The binder, a nanobody, covers a patch of a Sphingomonadales nuclease where the end of a helix runs into a loop, flanked by short strands, further loops and a second helix. This surface offers both nonpolar side chains and exposed backbone groups.

Target sequence: MMLALAAAVALTGCVATDGDTVRCGDQRIRLLGIDAPEMPGHCRRGRICAPGDPITSKASLAAALTLGPIRFEQVTTDRYGRAVGIVWAGNVNTSCWQLRRGQAVYRKDWDHRGVIGRCVA

Starting binder sequence: QVQLVESGGGLVQPGGSLRLSCAASGFTFSKYSMPWVRQPPGKGLEWVSGIGRDGKETIYADSVEGRFTIIRDNDKKMVYLQMTSLKTEDTAVYYCAKGGSNSESGSFVYEGQGTQVTVSS

Co-folded model of the target and the binder:
């Protein structure tokens, strides 16, 4: 079974809702392959949540979103109906941005086709 | 009443250098990223470079990375684009734009008339 990558689409009006999630208008987008610290009360019981300061992690993603035009390459949809994929700000992969700044942790099991893993090599 | 005034363009030979300037007024300059975009003859707008609001994060289109440097001076409300190793493909009208703030990705708003850069032998 072969999975074709969707073409990247331009988006506007995007905000970070936390360190691994972006909202552009009505569309909610989960960043591929990373897990960011959760805001207070959002780490589900029984789940190992990413360490770190969720406010700092969100601010880091928000800063990246301001730097260049936003394009989104959808890879899949999660169980909550969010599109999951790569959000680009200019030429910057925002999953990689968060990893390089220590604002999220890499999740290989969430990294469809291993494309985000290249940022941590 | 956002006002952006670009200057510094001109005619240069391939391999030459130019420094573009953008004077900004009518908004809280230090709250916004400040991209450069360009419009080549007969083409649409093309993003060139972006700089975060404190000047520490810079990003570049692949076509200009290594040749162009973006700098800002928040005290003077100026953004600059230092261009070196210019190619004929860099011929365009260059605009600075008001990018995103720390709460939202921007629609890139450009208001100036731009500055013409022509690279020709």
């Amino acid at each position: 079974m072969m999975l074709a990558l969707a073409a990247a689409v331009a988006l506007t009006g995007c905000v970070a809702t936390d360190g691994d999630t972006v909202r552009c208008g009505d569309q909610r987008i989960r960043l591929l392959g990373i897990d960011a610290p959760e805001m207070p009360g959002h780490c589900r019981r029984g789940r190992i949540c990413a360490p770190g300061d969720p406010i700092t992690s969100k601010a880091s993603l928000a800063a990246a979103l301001t730097l260049g035009p936003i394009r989104f390459e959808q890879v899949t949809t999660d169980r909550y109906g969010r599109a999951v994929g790569i959000v680009w700000a200019g030429n910057v992969n925002t999953s990689c941005w968060q990893l390089r700044r220590g604002q999220a942790v890499y999740r290989k099991d969430w990294d469809h086709r291993g494309v985000i893993g290249r940022c941590v090599a | 009443q956002v006002q952006l005034v670009e200057s510094g363009g001109g005619l240069v030979q391939p391999g030459g250098s130019l420094r573009l300037s953008c004077a900004a007024s009518g908004f809280t300059f230090s709250k916004y990223s400040m991209p450069w975009v360009r419009q080549p003859p007969g083409k649409g707008l093309e993003w060139v470079s972006g700089i975060g609001r404190d000047g520490k994060e810079t990003i570049y289109a692949d076509s200009v990375e290594g040749r162009f440097t973006i700098i800002r001076d928040n005290d003077k409300k100026m953004v600059y684009l230092q261009m070196t190793s210019l190619k004929t493909e860099d011929t365009a009208v260059y605009y600075c734009a008001k990018g995103g703030s720390n709460s939202e990705s921007g629609s890139f708003v450009y208001e100036g008339q731009g500055t013409q850069v022509t690279v020709s032998s």

Every gain, loss or lack of change described here, like every structure, is estimated by computation rather than measured. Residues are numbered sequentially along each chain, not by an antibody scheme, and belong to the binder unless marked as the target's. Each variant is made from and compared with the template, the best design so far.

## Variant 1

How does G50F/E57D, in the CDR2 region, compare with the starting design?

It comes out far behind in the prediction. In the template, G50 grazes target L67, and E57 rests against target L67 and W97. The variant cannot be placed reliably. A ring may not fit where glycine sits, but the two replacements are not separated here.

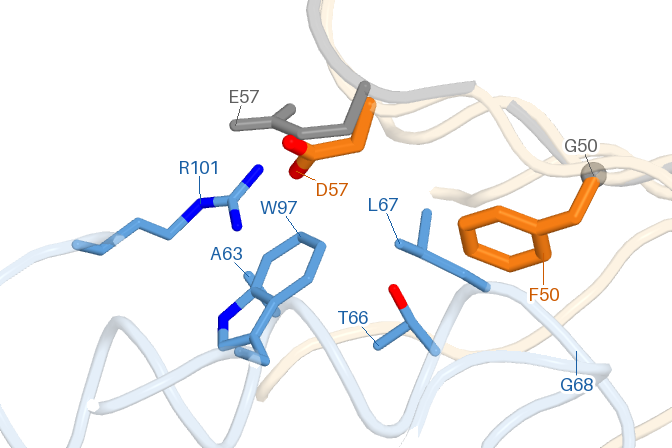
G50F/E57D laid onto the template's pose, with old side chains gray, new ones orange and target residues, including L67, W97 and R101, blue. Each close-up shows one of several predicted models, with close polar atoms joined by dashes; the discussion ignores those that don't recur across predictions.

## Variant 2

What follows from S33L in CDR1 together with S105A in CDR3?

A large predicted loss follows, with no dependable binding arrangement. S33 normally hydrogen-bonds to the backbone of target T66, while S105 bonds to that of target C14 and lies against target L65 and I70. Both hydroxyls disappear, and leucine adds bulk, so either replacement could be responsible.

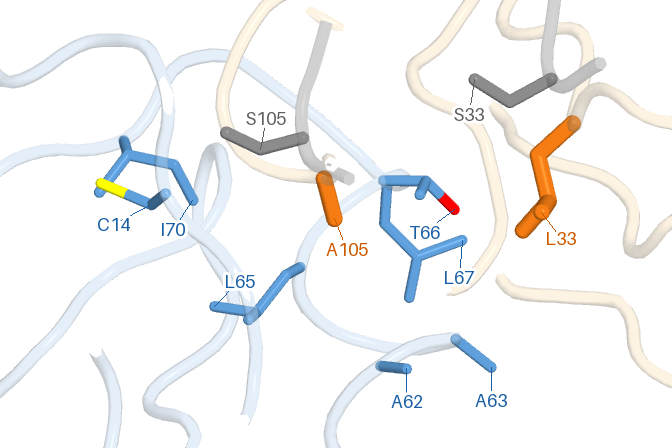
S33L/S105A with target C14, L65, T66 and I70.

## Variant 3

Where does I59D/S105G stand against the template?

It comes out ahead in the prediction and becomes the template. Just after CDR2, I59 touches target L67 and V92; D59 instead meets target G90, N91 and V92 and hydrogen-bonds to the backbone of target N91. G105 gives up serine's bonds to target C14, and E104 no longer packs against target V15. The new polar anchor may outweigh those losses, though neither replacement is tested alone.

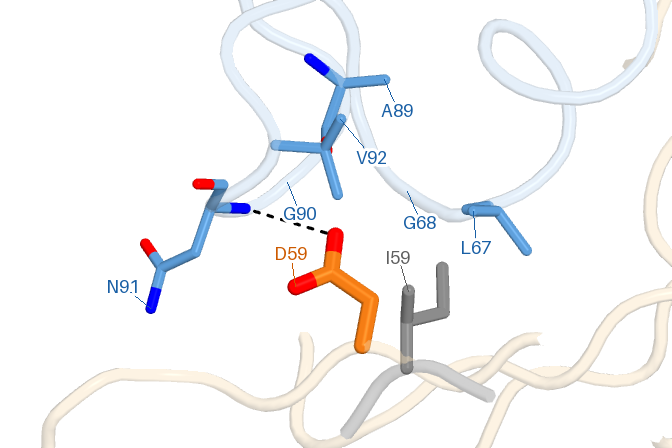
I59D with target L67, G90, N91 and V92.

## Variant 4

What does F108G/Y110E do at the far end of CDR3?

It brings a large predicted loss and leaves the binder's placement uncertain. F108 lies against target G68 and P69, whereas Y110 has no lasting target contact. Aromatic rings stack well on proline, so removing the ring at 108 is a plausible cause.

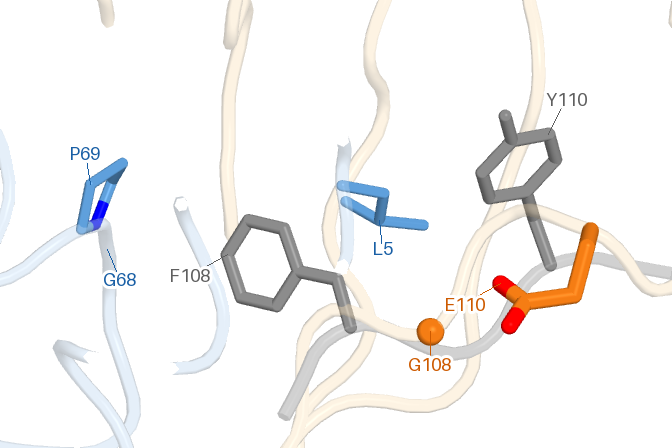
F108G/Y110E overlaid on the template's pose, near target G68 and P69.

## Variant 5

How does the CDR3 pair S101K/S107N fare?

The prediction is essentially unchanged, and the template stays. S101 brushes target T66, but lysine finds no steady partner. At 107, a faint contact with target T12 gives way to a hydrogen bond to the backbone of target G13. An extra bond need not help, perhaps because it replaces bonds to water.

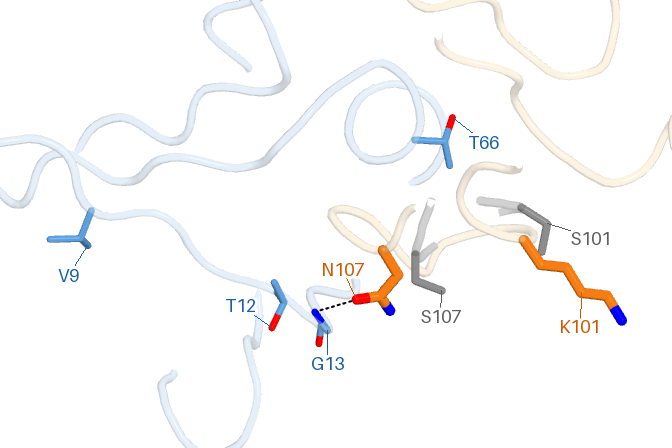
S101K/S107N with target T12, G13 and T66.

## Variant 6

What happens with G50F/F108I?

The variant falls far behind in the prediction, without a trustworthy pose. Phenylalanine at 50 may crowd target L67, while branched isoleucine lacks the flat face that F108 presents to target G68 and P69.

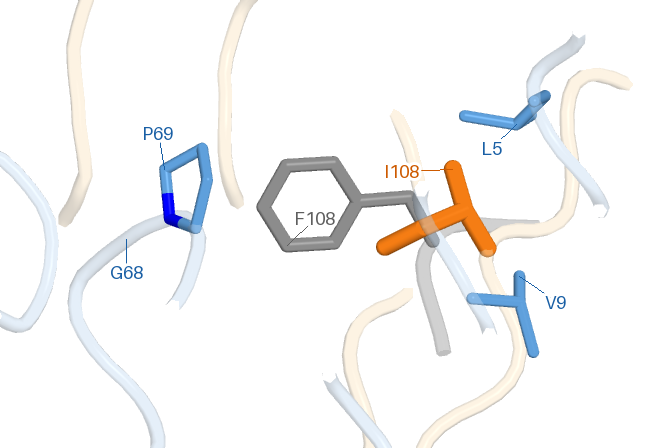
F108I laid onto the template's pose, beside target G68 and P69.

## Variant 7

How does the design respond to F108L/Y110F?

The predicted loss is large, and no reliable complex emerges. Y110, which lacks steady target contact, sheds only a hydroxyl. Suspicion therefore falls on position 108, where a nonpolar but nonaromatic side chain may not be enough for target G68 and P69.

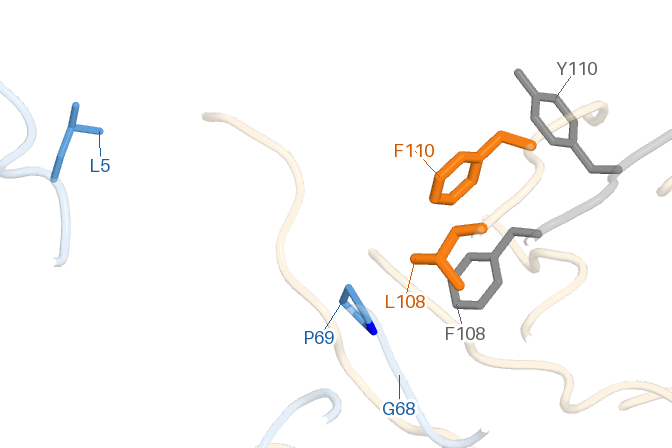
F108L/Y110F with target L5, G68 and P69.

## Variant 8

What is the effect of N102S/Y110V in CDR3?

It draws about level in the prediction and is not carried forward. Serine reaches target A62 less well than N102, and position 110 still has no steady partner. G106 gains a backbone hydrogen bond with target L65, while F108 loses its packing against target G68 and P69. These shifts may offset each other, and they suggest that this packing is not the whole role of F108.

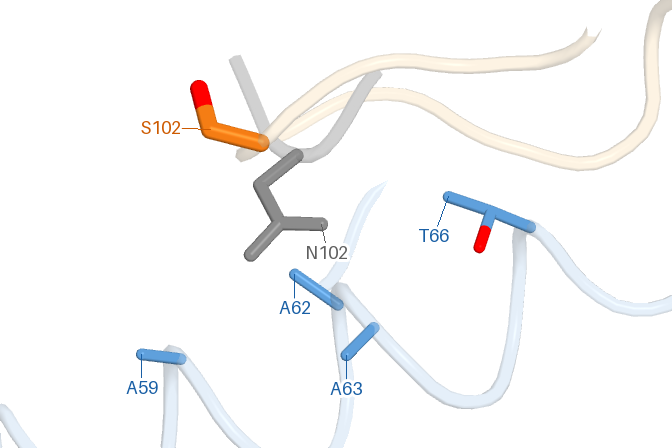
N102S with target A62, A63 and T66.

## Variant 9

What do the two arginines of I51R/N102R bring?

They bring a large predicted loss, with no credible placement. In the template, I51 of CDR2 skims target L67 and N102 sits against target A62. Long, charged side chains may suit these nonpolar neighbours poorly, or R51 may disturb the nanobody's own packing.

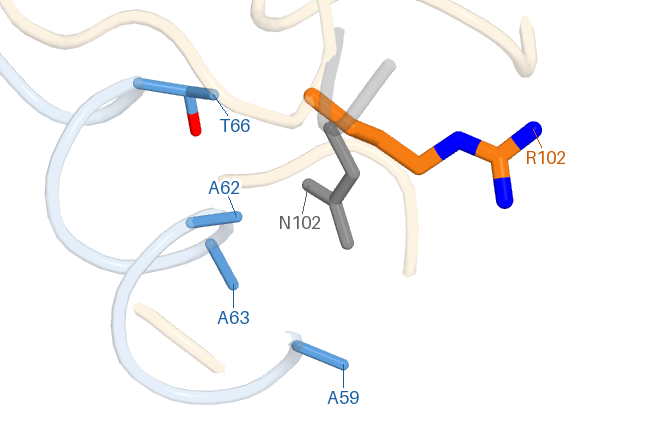
N102R overlaid on the template's pose, near target A62 and T66.

## Variant 10

How does E57D/N102G compare?

It yields a predicted gain and is the new template. D57 keeps what E57 has by this stage: packing against target L67 and W97, and a salt bridge to target R101. G102 only grazes target A62 and T66. The contacts do not explain the gain, but aspartate's acceptance here points to G50F as the likelier problem in variant 1.

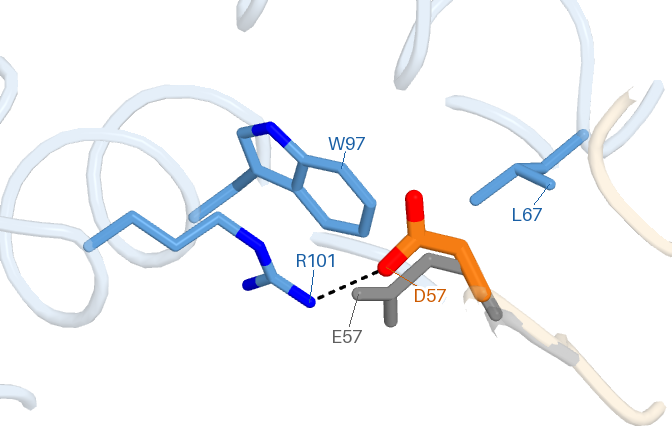
E57D with target L67, W97 and R101.

## Variant 11

What comes of exchanging two acids for nonpolar residues in D57F/E104L?

The design lands far behind in the prediction, its pose unresolved. Phenylalanine cannot reproduce the salt bridge from D57 to target R101. That may matter more than replacing E104, which only brushes target C14 and V15.

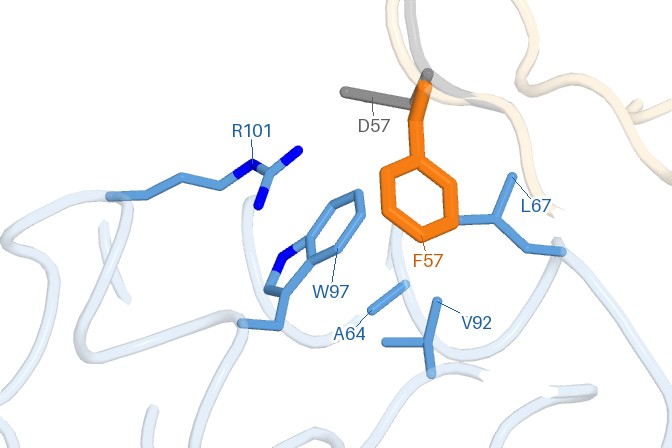
D57F laid onto the template's pose, among target L67, V92, W97 and R101.

## Variant 12

Where does D57W/G106S leave the design?

It suffers a large predicted loss and cannot be positioned with confidence. Tryptophan removes the charge facing target R101 and adds bulk beside target L67 and W97. Serine may also restrict CDR3, where G106 lightly touches target T12, L65 and I70.

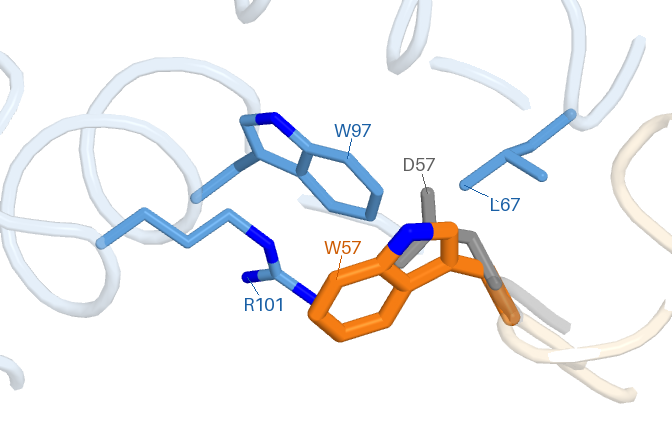
D57W with target L67, W97 and R101.

## Variant 13

What results from S33T/I51V, in CDR1 and CDR2?

The pair comes out far behind in the prediction. Like serine, T33 rests on target T66 and hydrogen-bonds to its backbone, and V51 skims target L67 as isoleucine does. The contacts leave this loss unexplained.

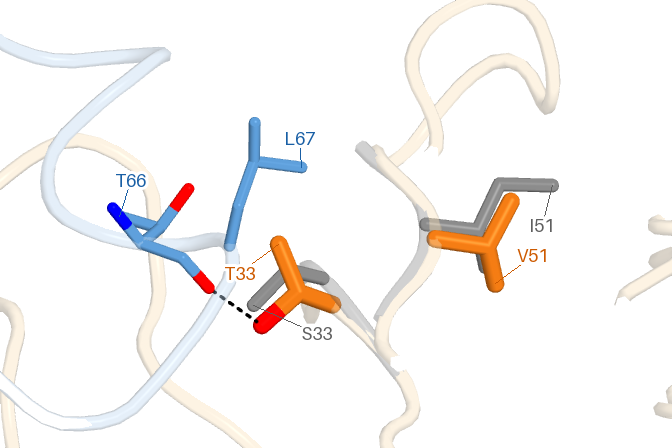
S33T/I51V with target T66 and L67.

## Variant 14

How does G50M/D57W perform?

The result is a large predicted loss, with no convincing pose. G50 and D57 both border target L67, so enlarging them may overfill that space. The salt bridge to target R101 also becomes impossible.

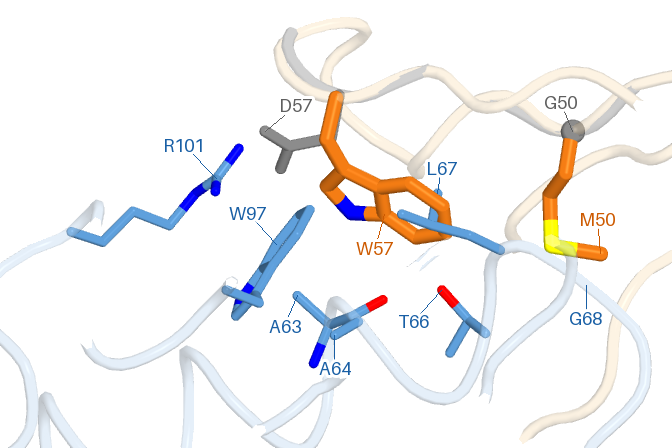
G50M/D57W overlaid on the template's pose, near target L67, W97 and R101.

## Variant 15

What does G102N/G105A do in CDR3?

It comes out far ahead in the prediction and becomes the template. The restored N102 again packs against target A62. A105 keeps the backbone hydrogen bond that G105 now makes with target C14, adds another with target G13, and nestles against target L65 and T66. Its methyl group may fill a small gap and steady the loop, although the credit belongs to the pair.

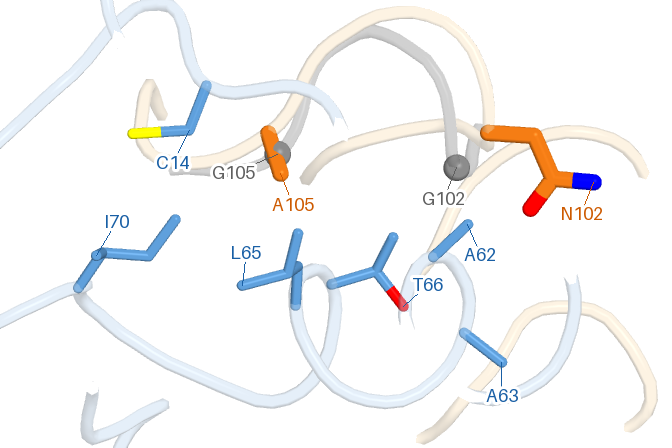
G102N/G105A with target C14, A62, L65 and T66.

## What this target wants

The best design overall is variant 15, which differs from the start by E57D/I59D/S105A and is far ahead of it in the prediction, with a confidently modelled interface.

Final binder sequence: QVQLVESGGGLVQPGGSLRLSCAASGFTFSKYSMPWVRQPPGKGLEWVSGIGRDGKDTDYADSVEGRFTIIRDNDKKMVYLQMTSLKTEDTAVYYCAKGGSNSEAGSFVYEGQGTQVTVSS

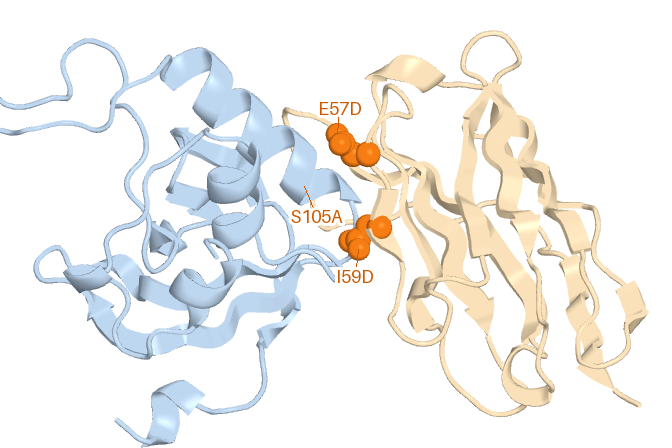
The final complex, with the target pale blue, the binder pale orange and side chains that differ from the start as orange spheres.

The predictions favor compact polar residues around the target's helix end and adjoining loops: serine at 33 for the backbone of target T66, an acid at 57 for target R101, and aspartate at 59 for the backbone of target N91. Y60 and D62 also bond to target N91, and W47 covers target G68, P69 and G90, though these three are never varied. In CDR3, the favored combination is asparagine at 102, alanine at 105 with its backbone paired to target G13 and C14, and phenylalanine at 108.

The predictions argue against bulk at 50, aromatic residues at 57, larger side chains at 33, replacing I51 and removing the ring at 108. Positions 101, 107 and 110 appear more tolerant. Because every variant pairs two replacements, each of these preferences remains an inference.